Scientist: The target is hydrogenase maturation factor HypA from the Terrabacteria group.

Target sequence: MHELGIVFHIIRGVEEVGRKNRVKRVSAVTLQLGEVSGVVEHYLQDCWRWAADRCELLKGAQLRVETIPAQTLCESCGEIYPTVAHGKTCPACGSQQTHLLQGSEMLIKEIEVPEENDVPSEPEGEGELQCPVCGRA

Starting binder sequence: PGFSFLFLNDGTAIIYKAKDLDDDGKIDEIEAIAKDKNGNEKEAKAKIEKDGTLRVEYENNTASAKVIDRKELIAVFIYLLKILLKLAEQQ

Co-folded model of the target and the binder:
């Protein structure tokens, strides 16, 4: 399933961040999702709940989705217009020489870590792989 | 409260923690580390003043803005920090 494959890709990215920074639990992940990315958010959320709950790092974690509105630039007249309403035809001049400026994104914007996850279970000698903000877990 | 990893489009990662120092439900300070795509880590700190001004310090530079809606505090912090990151690159 398309959305499930996307969720696994996101989880792998978050797991890598968690491994590098010795994070044991994540409370939320914020995803920037383009309006015309082809992803149905509620189906993505259902896939997330199923897959994330099978991952100790992400069990119970919320997926927050920020929608990036789709905008298209007309190359003929310079109009920037909403993509969904007009497609590839410029509403100002009728040209089809247009291209998408934004709205196809799928990016991890933010990973939130709760305080109870910060107690280091590793020895004090782990150093630089701990929380970069305070230099400790 | 925990901390967050925030990923900027230019490859910079911001690790930040918002602090409510007097426990009144309002953020008073933000502490952050900016890690660029080359692995350089530098600290940033921000305080919100009595008049609603958010002051951000980074690499001997300061930027400030009035925060009208406290829900936008983190967004304003990131905006100011981006300006300071660019300024530090240009020296």
């Amino acid at each position: 399933m398309h959305e499930l494959g996307i969720v696994f890709h996101i989880i792998r990215g978050v797991e890598e961040v968690g491994r590098k920074n010795r994070v044991k639990r994540v409370s939320a992940v914020t995803l920037q999702l383009g309006e015309v990315s082809g992803v149905v958010e509620h189906y993505l959320q259902d896939c997330w709940r199923w897959a994330a709950d099978r991952c100790e790092l992400l069990k119970g974690a919320q997926l927050r989705v920020e929608t990036i509105p789709a905008q298209t630039l007309c190359e003929s007249c310079g109009e920037i217009y909403p993509t969904v309403a007009h497609g590839k035809t410029c509403p100002a001049c009728g040209s089809q020489q247009t291209h998408l400026l934004q709205g196809s994104e799928m990016l991890i914007k933010e990973i939130e870590v709760p305080e109870e996850n910060d107690v280091p279970s590793e020895p004090e000698g782990e150093g630089e792989l701990q929380c970069p903000v305070c230099g400790r877990a | 409260p925990g901390f967050s990893f925030l990923f900027l489009n230019d490859g910079t990662a911001i690790i930040y923690k918002a602090k409510d120092l007097d426990d009144d439900g309002k953020i008073d300070e933000i502490e952050a580390i900016a890690k660029d795509k080359n692995g350089n880590e530098k600290e940033a700190k921000a305080k919100i003043e009595k008049d609603g001004t958010l002051r951000v310090e980074y690499e001997n530079n300061t930027a400030s803005a009035k925060v009208i809606d406290r829900k936008e505090l983190i967004a304003v912090f990131i905006y100011l920090l981006k300006i300071l990151l660019k300024l530090a690159e240009q020296q």

None of these binders has been made or tested, so all structures and binding effects are predictions.

What does Phe5→Tyr + Phe7→Leu + Lys17→Tyr do to the binder?

Colleague: Phe5 rests against the target's Val17, Asn21, Val23, Ile111 and Val113, Phe7 meets its Val17, Ile108 and Ile111, and Lys17 forms a salt bridge with its Glu115. The combination is predicted to be severely damaging, leaving no reliable binding pose. A hydroxyl among nonpolar residues, reduced packing or the lost charge could each contribute.

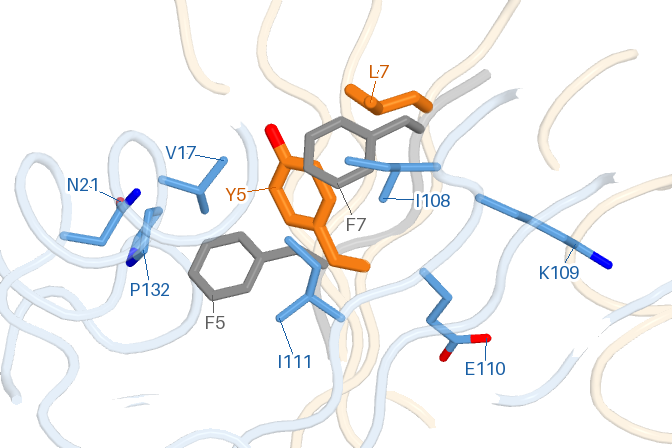
Phe5→Tyr + Phe7→Leu overlaid on the earlier pose, with old side chains gray, new ones orange and target residues, including Val17, Ile108 and Ile111, blue. Only one of the repeated predictions is pictured each time, with dashes for its possible hydrogen bonds; the text goes by what most predictions agree on, which may be fewer bonds.

Scientist: With the starting design as the baseline, what about Phe3→Met + Asn9→Asp + Glu31→Tyr?

Colleague: Phe3 lies against target Val113, and their backbones share a hydrogen bond. Asn9 grazes target Leu107, while Glu31 makes no lasting contact. The modelled interface deteriorates. Met3 keeps the backbone bond but loses the packing, so the ring may cover Val113 better, though the other replacements could also matter.

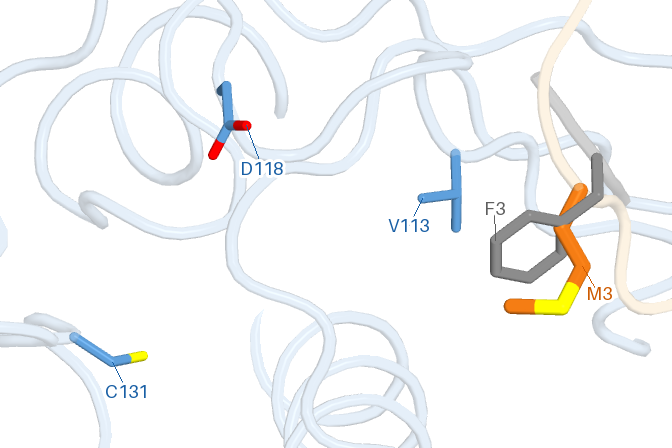
Phe3→Met, with target Val113, Asp118 and Cys131.

Scientist: How does Pro1→His + Ser4→Arg + Ile33→Leu fare?

Colleague: Pro1 brushes target Glu115, Ser4 hydrogen-bonds to target Glu110, and Ile33 is outside the interface. This round is predicted to diminish binding, although His1 settles against Glu115 and Arg4 forms salt bridges with target Glu110 and Glu112. Binder Tyr16 loses its packing against Glu110, which may cost more than those ion pairs return.

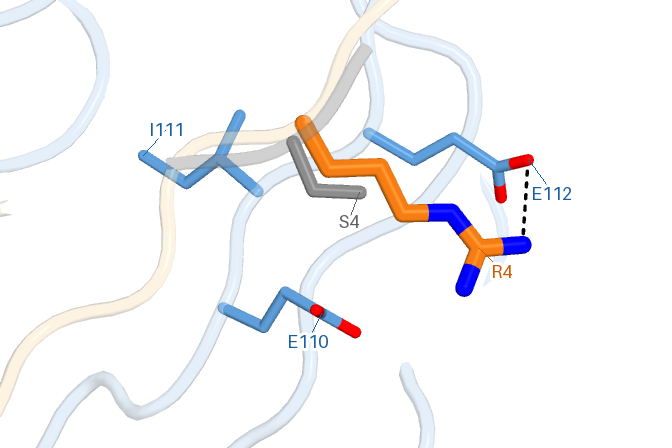
Ser4→Arg, with target Glu110, Ile111 and Glu112.

Scientist: And Phe5→Tyr + Phe7→Leu + Glu41→Asn?

Colleague: Both rings cover target Val17 and Ile111, whereas Glu41 has no regular target partner. Affinity is expected to fall sharply, and no convincing complex emerges. Binder Lys17 is intact this time, which points toward the Tyr5 and Leu7 pair as the difficulty.

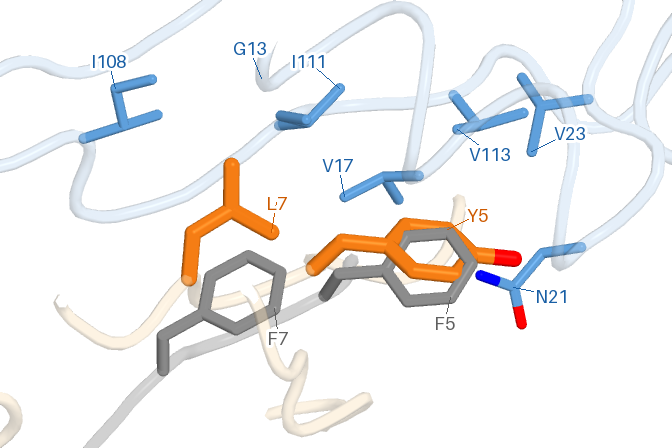
Phe5→Tyr + Phe7→Leu, with target Val17, Val23, Ile108 and Ile111.

Scientist: What happens with Phe3→Asn + Lys17→Glu + Glu41→His?

Colleague: Phe3 covers target Val113 and Lys17 pairs with target Glu115, while Glu41 is uninvolved. The modelled interface deteriorates badly, and the binder has no clear placement. Asparagine offers little nonpolar surface, and a glutamate at position 17 would plausibly repel Glu115.

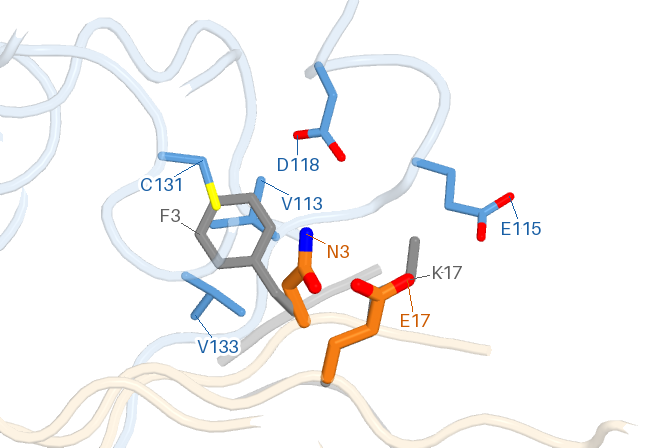
Phe3→Asn + Lys17→Glu overlaid on the earlier pose, with target Val113 and Glu115.

Scientist: What about Lys19→Arg + Lys42→Arg?

Colleague: Neither lysine consistently touches the target. The pair is predicted to be tolerated, with no real gain, so the baseline stays. The arginines keep the charge and likewise make no lasting contact. The pose shifts and binder Phe3 picks up target Asn117, Val119 and Pro120, but these extra contacts bring no evident benefit.

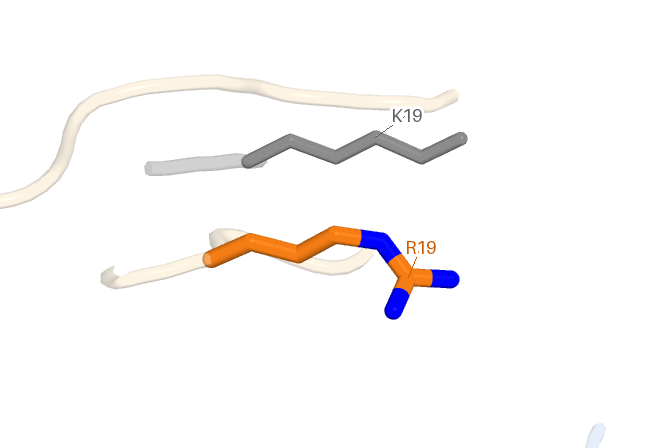
Lys19→Arg, with no target residue near enough to show.

Scientist: And if the round is Phe7→Leu + Lys42→Arg?

Colleague: Phe7 sits among target Val17, Ile108 and Ile111, with a backbone hydrogen bond to target Lys109. Lys42 is off the interface. This is expected to reduce affinity greatly, and no dependable pose remains. Since Arg42 is tolerated in the previous round, the smaller Leu7 is the likelier cause, at least with phenylalanine at position 5.

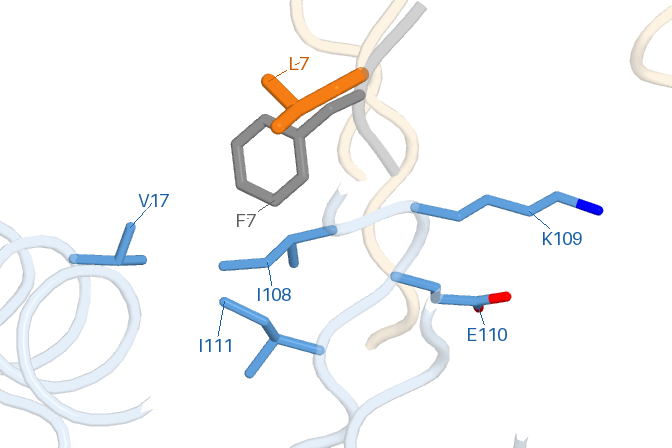
Phe7→Leu overlaid on the earlier pose, with target Val17, Ile108 and Ile111.

Scientist: How about Phe3→Lys + Phe7→Leu?

Colleague: Phe3 leans on target Val113, and Phe7 on the patch around target Ile108. Predicted binding drops steeply, with no settled arrangement. Trading a ring for a charge beside Val113 may add to the trouble Leu7 appears to have in this setting.

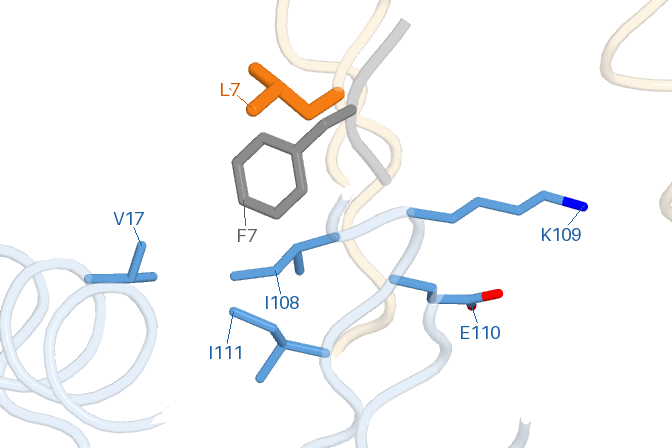
Phe7→Leu superimposed on the earlier pose, with target Val17 and Ile108 through Ile111.

Scientist: What comes of Gly2→Lys + Phe7→Arg + Glu41→Ile?

Colleague: Gly2 skims target Val113, Pro114 and Glu115, Phe7 occupies its nonpolar patch, and Glu41 has no target partner. The set is predicted to be highly damaging, and the pose becomes uncertain. Burying arginine's charge against valine and isoleucine is a likely cost, though it isn't isolated here.

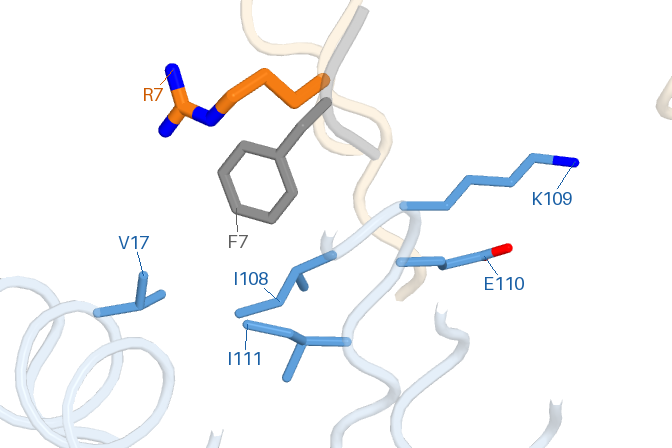
Phe7→Arg overlaid on the earlier pose, with target Val17, Ile108, Lys109 and Ile111.

Scientist: And Phe5→Leu + Ile15→Phe + Glu31→Val?

Colleague: Only Phe5 steadily engages the target, reaching from its helix at Val17 to its strand at Ile111. The modelled interface deteriorates greatly, with no credible docking. Leucine may have an unsuitable shape, or the bulky Phe15 may crowd the neighbouring binding strand.

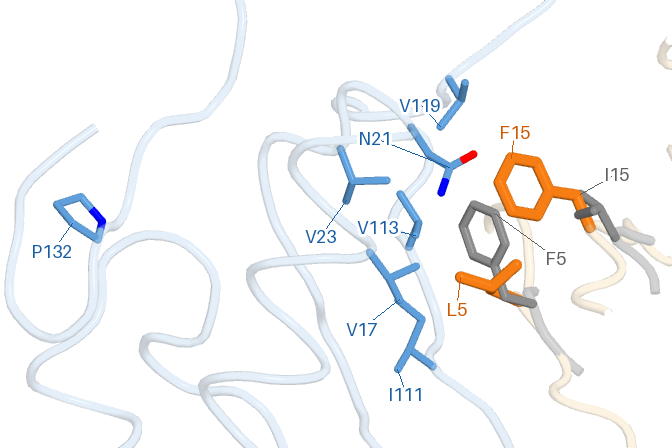
Phe5→Leu + Ile15→Phe, with target Val17, Asn21, Val23 and Ile111.

Scientist: What does Gly2→Pro + Lys19→Arg do?

Colleague: Gly2 lightly touches target Val113 through Glu115, and Lys19 stays out of contact. The pair is predicted to diminish binding markedly, leaving the complex undefined. Arg19 belongs to an earlier tolerated pair, so suspicion falls on proline, which may restrict the backbone just before the binder's first strand.

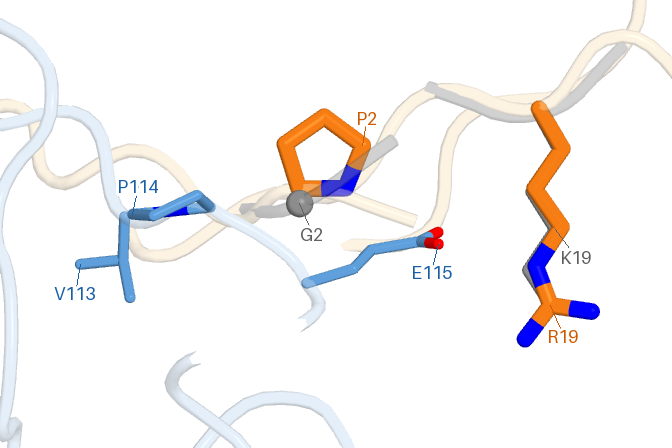
Gly2→Pro + Lys19→Arg overlaid on the earlier pose, with target Val113, Pro114 and Glu115.

Scientist: How does Phe7→Tyr + Ile15→Thr + Glu31→Thr turn out?

Colleague: Phe7 contacts target Val17, Ile108 and Ile111, while the others have no firm contacts. A large loss of affinity is expected, and no trustworthy pose appears. Tyrosine's hydroxyl may lack a partner in that patch, and Thr15 may give the binder's sheet less nonpolar support.

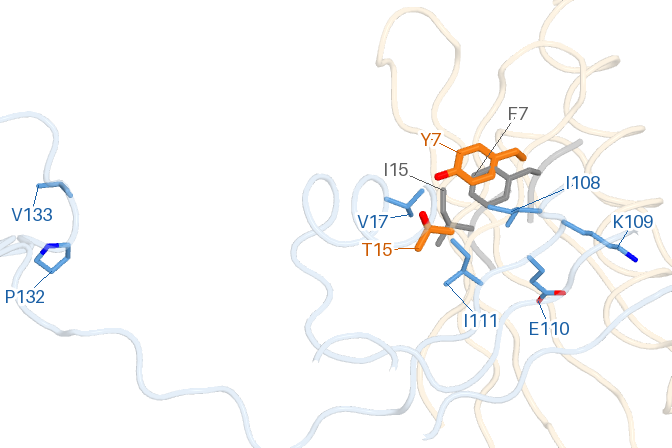
Phe7→Tyr + Ile15→Thr, with target Val17, Ile108 and Ile111.

Scientist: What about Phe5→Ile + Phe7→Leu + Glu57→Arg?

Colleague: The two rings share target Val17 and Ile111, and Glu57 lies outside the interface. This round is predicted to boost binding, and all three replacements enter the baseline. Ile5 nestles against target Val17 and Asn21, Leu7 against target Val17 and Ile108, and both keep their backbone hydrogen bonds. Binder Lys35 gains hydrogen bonds to the target's Asn21 and Lys20 backbone.

Leu7 fares poorly beside Phe5 or Tyr5, so the two positions probably act together. Isoleucine favors strands, and the smaller pair may let the target's helix settle within reach of Lys35. Arg57 makes no lasting contact, but an indirect contribution remains possible.

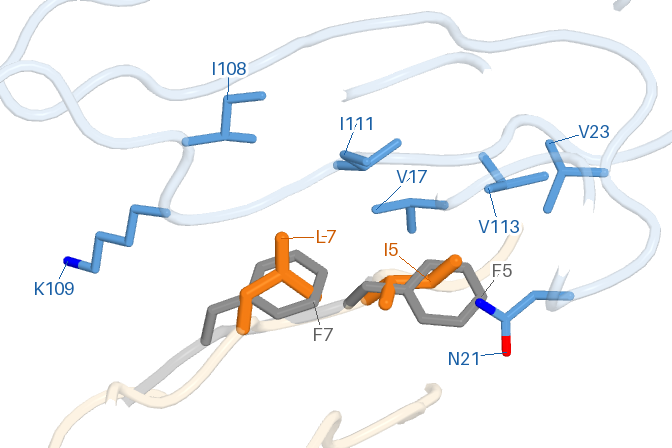
Phe5→Ile + Phe7→Leu, with target Val17, Asn21, Ile108 and Ile111.

Scientist: From that baseline, what does Ser4→Gln + Leu7→Ala + Ile15→Lys give?

Colleague: Ser4 hydrogen-bonds to the target's Glu110, Leu7 covers its Val17 and Ile108, and Ile15 just reaches its Asn21. The replacements are predicted to be very damaging, with no reliable pose. Alanine is probably too small to fill the patch, although the other two may share the blame.

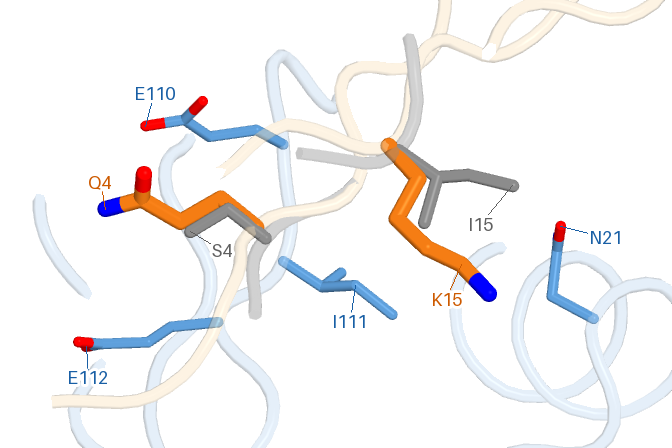
Ser4→Gln + Ile15→Lys, with target Asn21, Glu110 and Glu112.

Scientist: And Pro1→Arg + Phe3→Ile + Leu6→Ile?

Colleague: Pro1 grazes the target's Glu115, Phe3 rests on its Val113, and Leu6 lies across its Lys109 and Glu110. The modelled interface deteriorates substantially. Arg1 only brushes target Glu112 and Glu115. Ile3 keeps the backbone bond but packs against target Asp118 instead of Val113, and Ile6 loses Lys109. Side chains that branch so near the backbone may not reach the original partners.

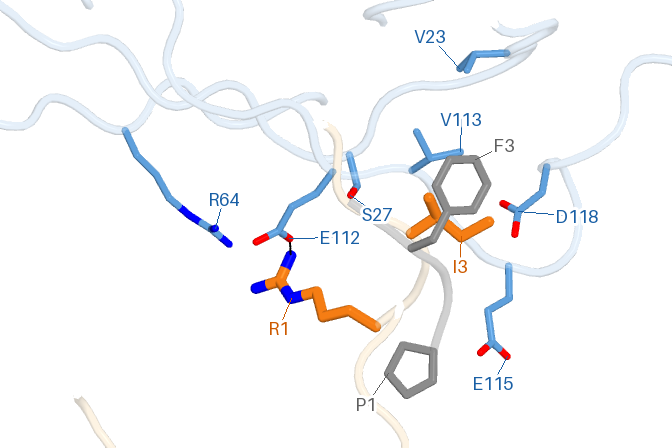
Pro1→Arg + Phe3→Ile, with target Glu112, Val113, Glu115 and Asp118.

Scientist: What happens with Leu6→Arg + Glu43→Pro?

Colleague: Leu6 touches target Lys109 and Glu110, while Glu43 has no regular contact. The pair is expected to enhance affinity and is carried into the baseline. Arg6 keeps both contacts and adds a salt bridge to Glu110. That may outweigh the nearby positive charge of Lys109 and the loss of two links, from binder Ser4 to Glu110 and from binder Lys17 to target Glu115. Pro43 doesn't engage the target, but its effect can't be separated out.

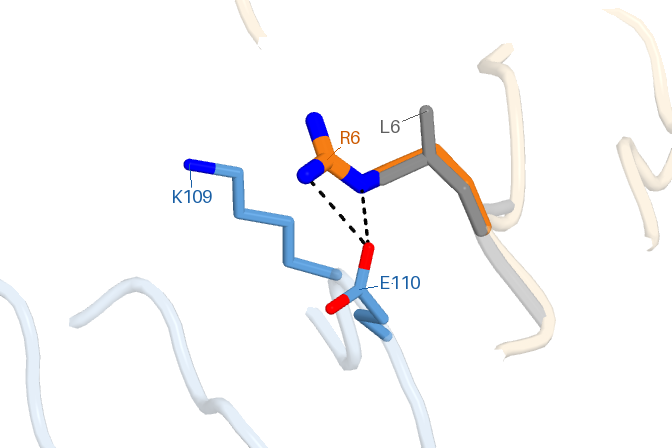
Leu6→Arg, with target Lys109 and Glu110.

Scientist: How about Gly2→Pro + Lys17→Gln + Lys35→Met?

Colleague: Gly2 skims target Val113 through Glu115, Lys17 now lacks a stable partner, and Lys35 bonds to target Lys20 and Asn21. This is predicted to diminish binding severely, with no clear placement. Methionine cannot donate lysine's hydrogen bonds, and proline may again strain the entry to the strand.

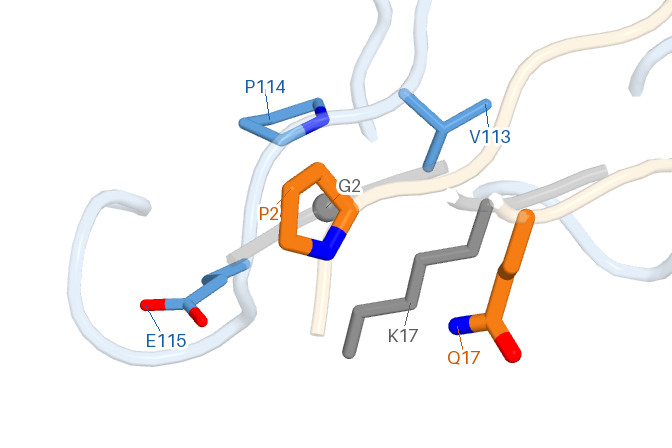
Gly2→Pro + Lys17→Gln, with target Val113, Pro114 and Glu115.

Scientist: And Pro1→Arg + Phe3→Leu + Ile5→Asp?

Colleague: Pro1 brushes the target's Glu115, Phe3 covers its Val113, and Ile5 now contacts its Val17, Asn21 and Ile111. Computed binding collapses, and no convincing pose survives. Aspartate would put a charge in a largely nonpolar site and is a poor strand former, so it is the main suspect, though losing the Phe3 ring may also hurt.

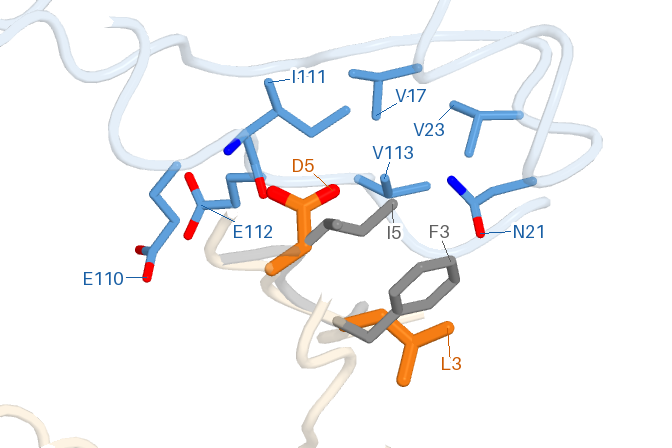
Phe3→Leu + Ile5→Asp overlaid on the earlier pose, with target Val17, Asn21, Ile111 and Val113.

Scientist: Which design comes out best overall?

Colleague: The one carrying Phe5→Ile + Leu6→Arg + Phe7→Leu + Glu43→Pro + Glu57→Arg. It is predicted to bind far better than the start, with a confidently modelled interface.

Its sequence is: PGFSIRLLNDGTAIIYKAKDLDDDGKIDEIEAIAKDKNGNEKPAKAKIEKDGTLRVRYENNTASAKVIDRKELIAVFIYLLKILLKLAEQQ

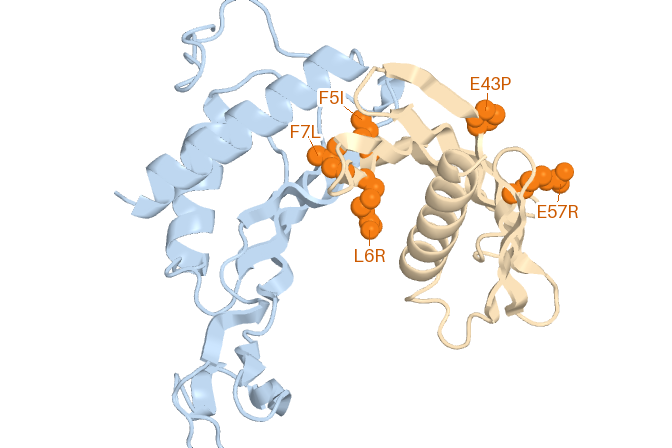
The whole final complex, with the target pale blue, the binder pale orange and side chains that differ from the start as orange spheres.

Scientist: So what does this target want from a binder?

Colleague: The predictions favor a strand that pairs with the target's own, through backbone hydrogen bonds from binder positions 3, 5 and 7 to target Val113, Ile111 and Lys109. Those side chains do best nonpolar: phenylalanine at 3, and isoleucine at 5 together with leucine at 7, a pair best judged as a unit. On the strand's other face, Ser4 and Arg6 join binder Tyr16 around target Glu110, with arginine supplying the opposite charge. Binder Lys35 adds hydrogen bonds to the target's helix.

The predictions disfavor designs with proline at 2, a charge or hydroxyl at 5 or 7, alanine at 7, or no ring at 3, though these lessons all come from combined replacements. Extra salt bridges alone don't ensure better predicted binding, and appear most useful when the surrounding packing survives.